Designing a minibinder against Haemophilus single-stranded DNA-binding protein

The surface our binder covers on the Haemophilus single-stranded DNA-binding protein is made mostly of beta strands, with a few loops at the edges. It mixes exposed aromatic and aliphatic side chains with acidic and basic ones. The binder is a 74-residue miniprotein with three helices. All structures and outcomes here are computed, with each effect coming from a comparison of predicted interfaces and none from measurement.

Target sequence: MARNTNTVILVGHLGSDPEIRQFQNGGQIATFNLAIGDDYRDKQGNTVKRTHWIPIVVHGNSADVARQYLQKGSKICVTGKLVQESWQDQNGNNRTALKVATQSFEMLDSKANNETQQPSKDKEKPDPLSAAAEQDGFDDDIPF

Starting binder: QSEREARMKALESVAEELKREAIRKHGIDEEDAEQFFDMQMAIAKEIIREGDDMTAEEFRDFYITMQKGHFGIQ

A model of the two together, with the target as the first chain:
């Protein structure tokens, strides 16, 4: 199976508080739309306001961080990958939409938000190098 | 499987109603309303794929909350 590079890095603000769903298996998801400003100057030198809206999905422990610390207007940097969803609508037409499956995010509202939050010491990942080495070991250098 | 598709259709019916209302009541541009509709349906599909039993009423509340933030309406 082919696995090609698919990475996006987005900075923007949440349009609403995250919607949180917890599944019976203990998993969880946080969802929200991220507003990304993209103002530009036209040929006459006028500033034209433009905002891109991107649906963001966050799974697992990061979803819990989003639940605890993010709200409407929060500024974050999201790193993740583009995912295309497809479905057939009620009229039989095929529809598609892009969303971002979050790999990680960083909170950018340092002073105003941090006064109301406990510093969250990021748990050292028990096996960050082992997980990375295991993926690298998948590529070619399996002697068996 | 067919239950998952039936649930997706139920959520889509709610979203269609809200999309039409956004255009008629709030004067939102049709292309913008259609894009927003697609964004919420992509999220709904993921939630259903994870096995969640999100109800039509929960999805309506979700859609309206996201719409208010997206378009800046009250």

At the start, binder helix 2 runs across the target's strands, from R95 past W53 and P55 to H59 and K99. Helix 1 meets the target between W87 and Q90, while helix 3 and the loop before it reach E19, R21 and W53. Each round mutates the running best and is compared with it. Mutations always refer to the binder.

Round 1 is E12D, in helix 1. The glutamate lies against target D89 and Q90, close to the negative charge of D89, and hydrogen bonds to the Q90 backbone. The predicted verdict is an improved binder, and it becomes the running best. The aspartate still touches D89 but now also rests against target W87 and hydrogen bonds to it. Binder K9 gains contact with target Q88, while binder D38 loses contact with W87. The shorter side chain probably places its carboxylate better for the tryptophan.

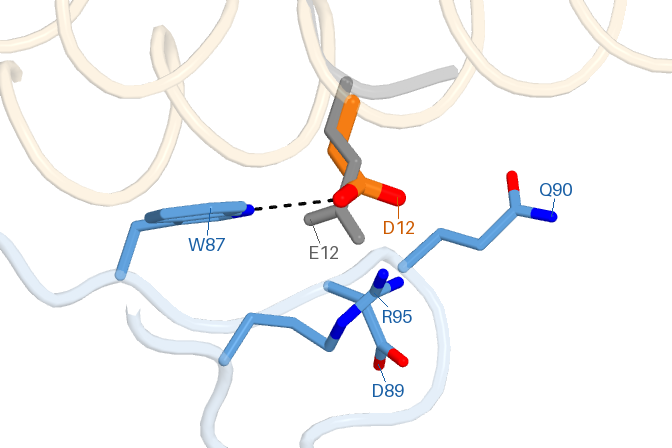
E12D beside target W87, D89, Q90 and R95, with the old binder laid onto the new pose, the old side chain gray, the new one orange and target residues blue. Each close-up shows one of several predicted models, with close polar atoms joined by dashes; the text counts only contacts that most of the models share.

Round 2 combines F36K, A42V and I73V. In helix 2, F36 grazes target N33 and A42 sits against target E85 and K99; I73, near the C-terminus, has no lasting contact. For this variant, the interface is predicted to bind far worse, and the mutations are dropped. No reliable placement on the target emerges. Valine may crowd the alanine's site, or lysine may fail to replace the ring's packing, but we cannot separate these effects.

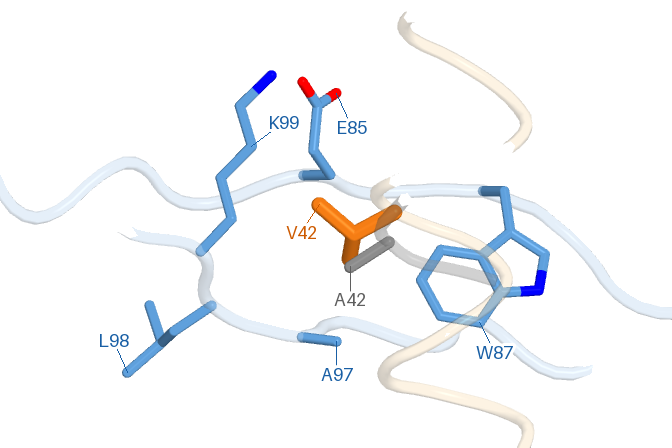
A42V with target E85, W87, A97, L98 and K99.

Round 3 pairs D12S with E46H. D12 holds the hydrogen bond to target W87. E46, in helix 2, touches target V57, hydrogen bonds to H59 and forms a salt bridge with K99, close to the acidic E85. Carrying both mutations, the modelled complex appears far less stable than the running best, which stays. The binder's position becomes uncertain. Two polar contact sites change at once, so neither mutation can be singled out.

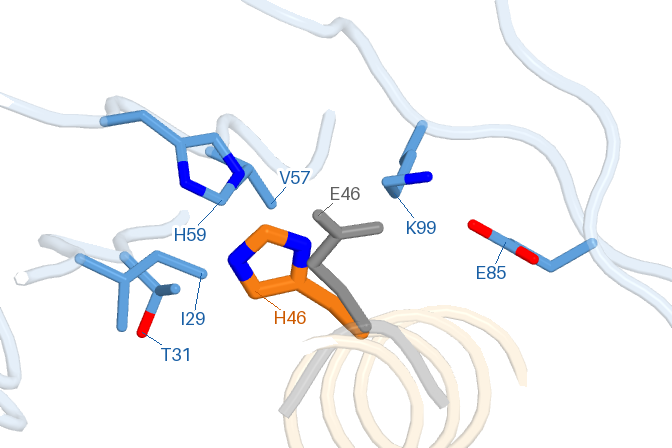
E46H laid onto the earlier design's pose, near target V57, H59, E85 and K99.

Round 4 tries M54E and F71I. M54, in the loop before helix 3, lies against target R21, while F71 in helix 3 has no regular target partner. Here the pair sharply lowers predicted binding and is discarded. There is no dependable complex to inspect. Glutamate might seem a natural partner for arginine, but binder D52 and E58 already pair with R21 in the starting design. Another acid could be excessive, or losing F71 could disturb the binder's own packing.

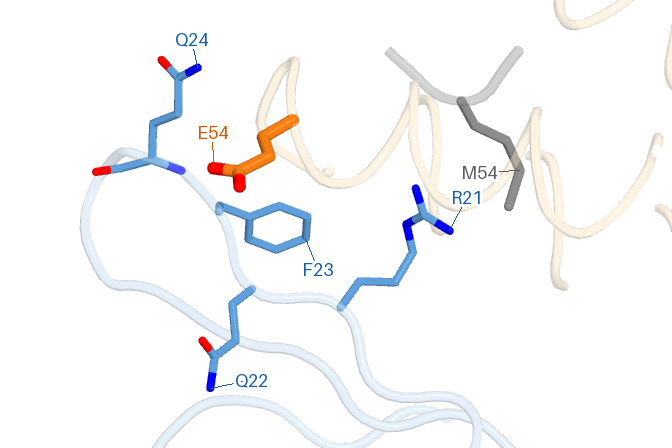
M54E laid onto the earlier design's pose, near target R21, Q22, F23 and Q24.

Round 5 brings F37R and M54I. F37 in helix 2 rests against target R95, and M54 against target R21. The verdict is an improved binder in the prediction, and both mutations are carried forward. I54 keeps the nonpolar contact with R21, whereas R37 brings a positive charge near R95, which would ordinarily be unfavorable. Elsewhere, binder D12 gains a hydrogen bond to the target's Q90 backbone and binder D38 regains contact with W87. A small shift in seating may be responsible, since the mutated residues' own contacts do not explain the gain.

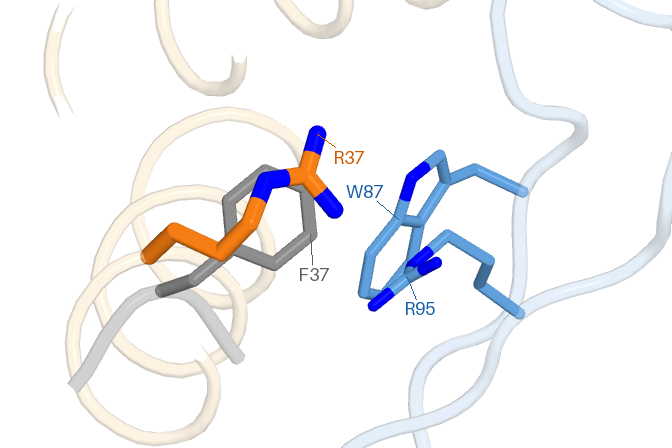
F37R with target W87 and R95.

Round 6 makes the single mutation H70D in helix 3, where the histidine lies against target W53. This variant is expected to bind far worse and is set aside. It finds no convincing position on the target. A histidine ring offers a flat surface to tryptophan, and a short, charged aspartate is probably a poor substitute.

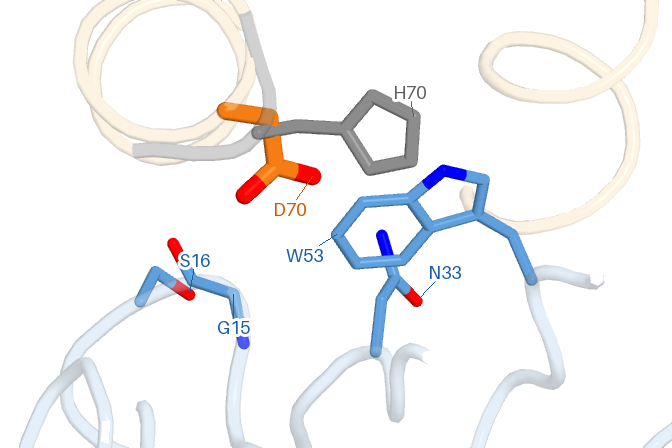
H70D laid onto the earlier design's pose, near target G15, S16, N33 and W53.

Round 7 makes two conservative mutations in helix 2, I47L and R49K. I47 touches target R21, and R49 forms a salt bridge with target E85 while lying near the positive K99. With both, the predicted complex appears about as stable as the running best, which is retained. L47 keeps R21 and adds target I29, and K49 has the same charged neighbors as the arginine. Preserving the chemistry seems to preserve the interface.

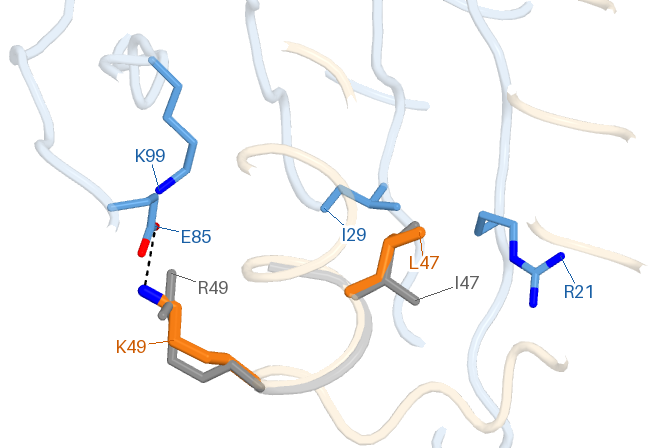
I47L and R49K with target R21, I29, E85 and K99.

Round 8 combines M39A, I54M and H70D. M39 in helix 2 spreads over the target's N33, W53, I54 and P55. The binder's own I54 touches target R21, and H70 touches target W53. Together these mutations greatly lower predicted binding, and none is kept. The model cannot place the binder with assurance. Alanine would give up much nonpolar surface, but H70D alone was already enough for such a loss, so we learn little about the other mutations.

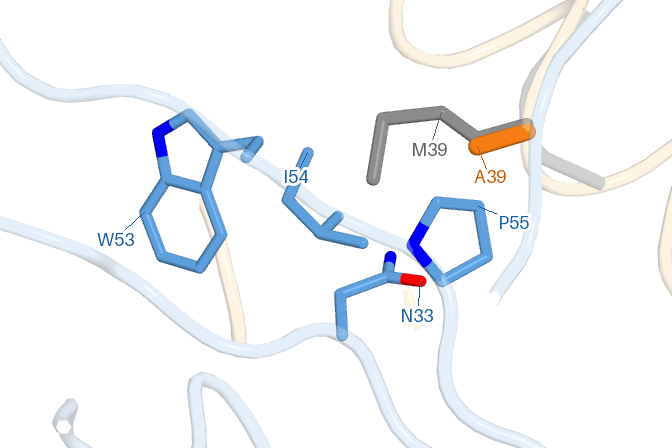
M39A laid onto the earlier design's pose, near target N33, W53, I54 and P55.

Round 9 introduces E46W and H70Y. E46 touches target V57 and makes polar bonds to H59 and K99, and H70 lies against target W53. The predicted verdict is a severely impaired binder, so the running best stands. No trustworthy arrangement is found. Tryptophan may be too bulky between H59 and K99, and tyrosine may not fit where histidine did; either could be the cause.

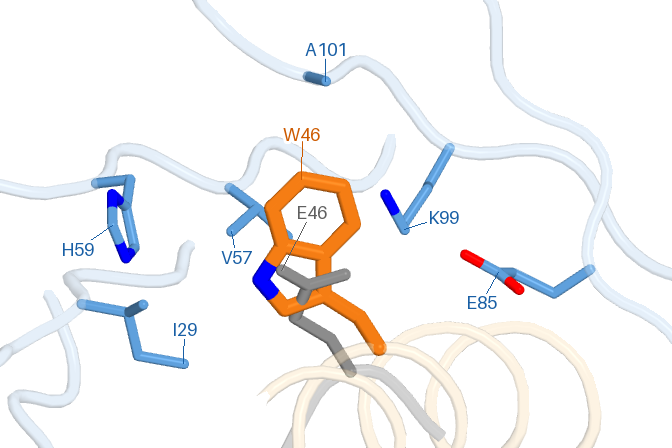
E46W with target I29, V57, H59, E85, K99 and A101.

Round 10 takes I47L alone, changing the helix 2 residue that touches target R21. For this variant, the interface is predicted to bind much as before, and it is not adopted. Leucine reaches target F23 and I29 as well as R21, while binder M39 loses contact with target I54. The gain and loss may offset each other; a residue with more neighbors need not make a better design.

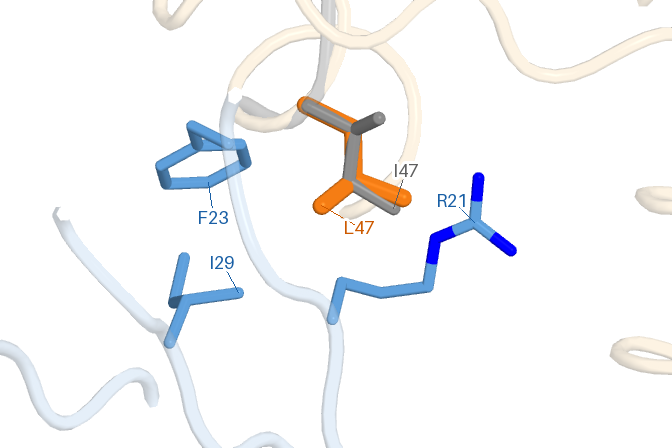
I47L with target R21, F23 and I29.

Round 11 combines F36H, I47L and R49K. F36 only brushes target N33, I47 touches target R21, and R49 pairs with target E85. Carrying all three, the computed complex appears far less stable than the running best, and the variant is dropped. Its placement is unreliable. Because I47L and R49K were neutral together in round 7, the difference points to F36H. The faint target contact hardly explains this, so the phenylalanine may instead support the binder's fold, which would also fit round 2.

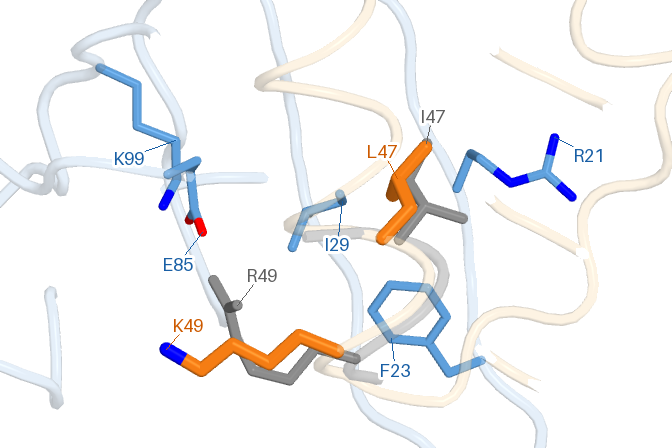
I47L and R49K laid onto the earlier design's pose, near target R21, F23, I29, E85 and K99.

Round 12 is G72E, in the binder's C-terminal loop, where the glycine has no persistent target contact. Here the mutation keeps predicted binding about steady and is not carried forward. The glutamate forms a salt bridge with the target's K72. An exposed ion pair between loops probably adds little, since water competes for both charges.

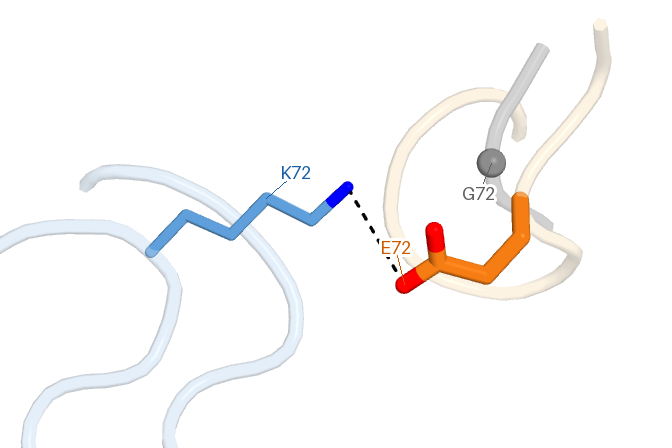
Binder mutation G72E with the target's K72.

Round 13 tries D12H, D52Q and H70I. D12 hydrogen bonds to target W87 and the Q90 backbone. D52, in the loop after helix 2, pairs with target R21 and touches F23, and H70 meets target W53. The verdict is a much poorer binder by prediction, and the running best is unchanged. No well-defined complex results. Three separate contact sites are altered, and the loss may come from any or all of them.

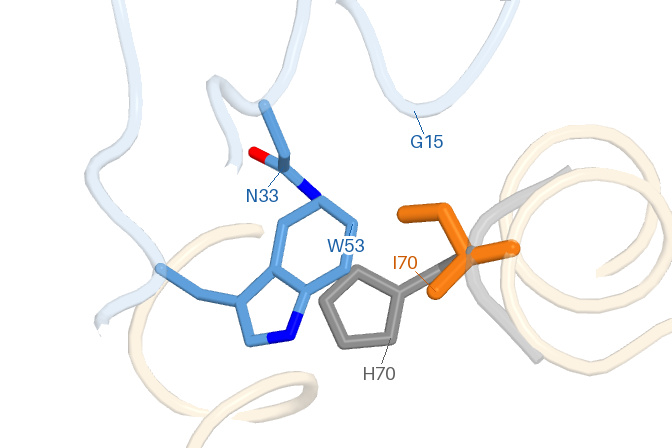
H70I laid onto the earlier design's pose, near target G15, N33 and W53.

Round 14 makes D12E, restoring the starting residue. The aspartate touches target W87 and D89 and hydrogen bonds to W87 and the Q90 backbone. For this variant, the interface is expected to bind worse, so aspartate stays. Glutamate keeps the backbone bond and adds another to Q90, but loses the hydrogen bond to W87. Binder K9 also loses target Q88, and binder S13 loses Q90. As in round 1, the shorter acid seems to seat helix 1 better.

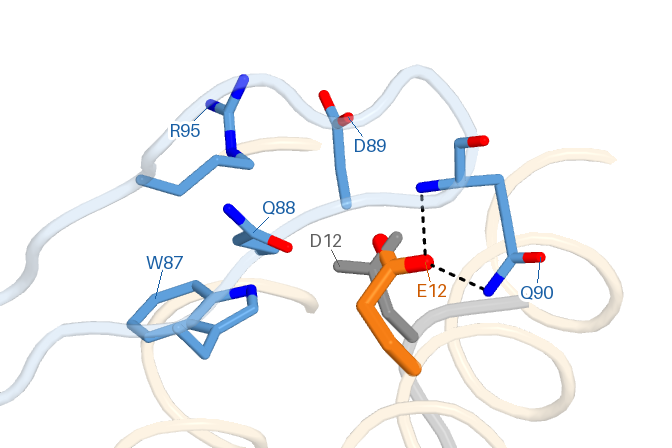
D12E with target W87, Q88, D89, Q90 and R95.

Round 15 pairs E34Q with E50D, both in helix 2. E34 forms a salt bridge with target R95, and E50 lies against target F23 and H59. Carrying these, the modelled complex appears much less stable than the running best, and both are rejected. The binder has no secure position. Glutamine removes a charge and aspartate shortens a reach, so either mild-looking change might matter.

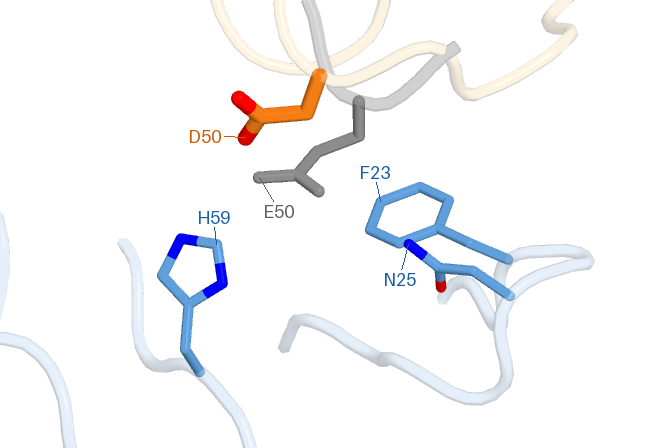
E50D laid onto the earlier design's pose, near target F23, N25 and H59.

Round 16 is E46F alone. The glutamate touches target V57, hydrogen bonds to H59 and pairs with K99. Here the mutation lowers predicted binding drastically and is not kept. The prediction settles on no credible pose. Phenylalanine can make neither polar bond, which suggests that a large hydrophobic ring is unsuited to this site, in keeping with round 9.

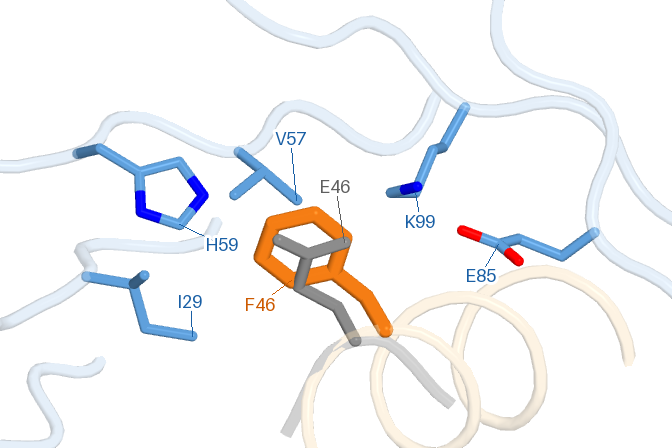
E46F laid onto the earlier design's pose, near target I29, V57, H59, E85 and K99.

Round 17 combines E46H, F62M and T65R. E46 bonds to target H59 and K99 while lying near the like-charged E85. In helix 3, F62 rests against target E19 and T65 just skims it. The predicted verdict is an improved binder, which becomes the running best. H46 touches V57 and hydrogen bonds to both H59 and K99, without bringing a negative charge near E85. M62 keeps contact with E19, R65 forms a salt bridge to it, and binder H70 gains a backbone hydrogen bond with target G15. The credit cannot be divided. Still, histidine can evidently be accommodated at 46, which casts suspicion on D12S in round 3, although the surrounding sequence differs.

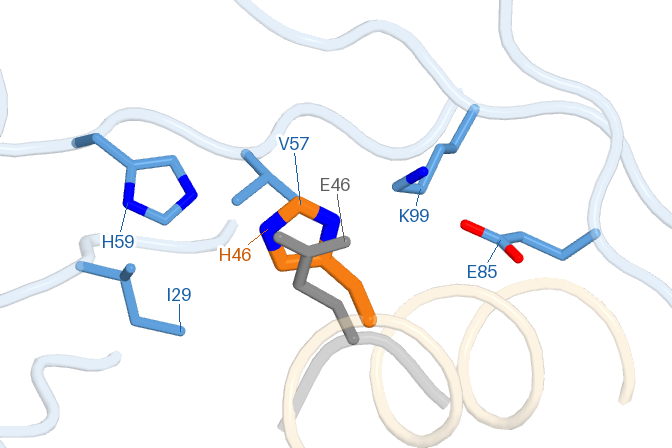
E46H with target I29, V57, H59, E85 and K99.

Round 18 tries M39K and E58L. M39 covers the target's N33, W53, I54 and P55, and E58 in helix 3 forms a salt bridge with target R21. For this variant, the interface is predicted to bind far worse, and the running best remains. No believable docking is obtained. Putting a charge on a largely nonpolar patch and removing an ion pair are both plausible causes.

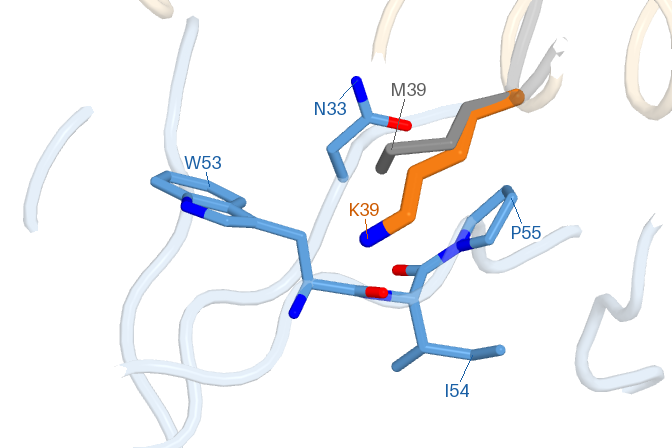
M39K laid onto the earlier design's pose, near target N33, W53, I54 and P55.

Round 19 is K9I in helix 1, where the lysine lies against target Q88. Carrying it, the predicted complex appears about as stable as the running best, so lysine stays. Isoleucine makes only glancing contact with target Q88, D89 and Q90, and binder S13 no longer lies closely against Q90. This polar edge seems to depend little on which of the two side chains is present.

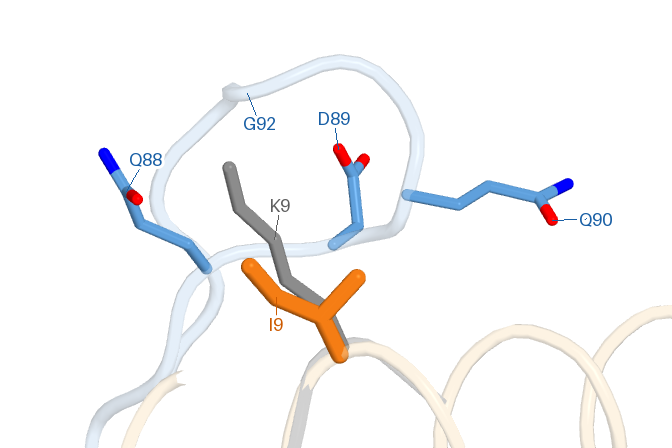
K9I with target Q88, D89, Q90 and G92.

The best design overall comes from round 17 and carries E12D, F37R, E46H, M54I, F62M and T65R. Its modelled interface is confident, and it is predicted to bind far better than the start.

Final binder: QSEREARMKALDSVAEELKREAIRKHGIDEEDAEQFRDMQMAIAKHIIREGDDITAEEFRDMYIRMQKGHFGIQ

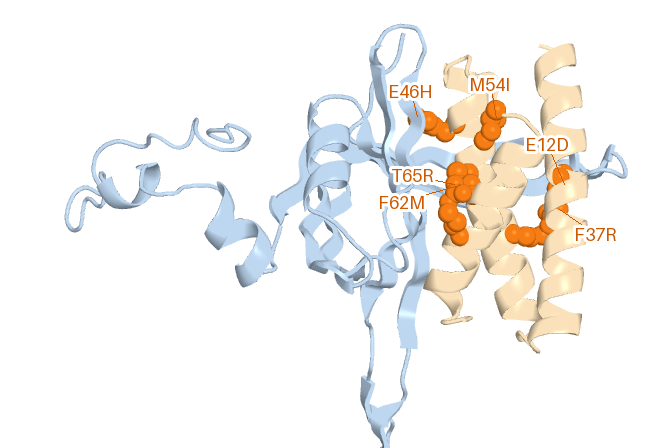
The final complex, with the target pale blue, the binder pale orange and side chains that differ from the start as orange spheres.

What does this target want? The clearest evidence comes from mutations whose effects can be isolated. The predictions favor aspartate over glutamate at binder position 12, where it hydrogen bonds to target W87, and histidine over aspartate at 70, against target W53. At 46 they favor glutamate or histidine, able to make polar bonds to target H59 and K99, over phenylalanine. They also favor keeping binder F36, despite its slight contact.

The remaining evidence comes from grouped mutations and is less certain. The favored design places M39 on the target's W53 and P55 patch and a small A42 beside target E85. It meets target R21 with acids at 52 and 58 and a nonpolar residue at 54, target R95 with acids at 34 and 38, and target F23 and H59 with E50. Basic residues at 49 and 65 answer target E85 and E19. Binder positions 9, 47 and 72 tolerate the alternatives tried, without a predicted gain. The predictions argue for avoiding bulky hydrophobic rings at 46 and an acid at 70, and for caution in removing the methionine at 39 or the charges that pair with the target's arginines.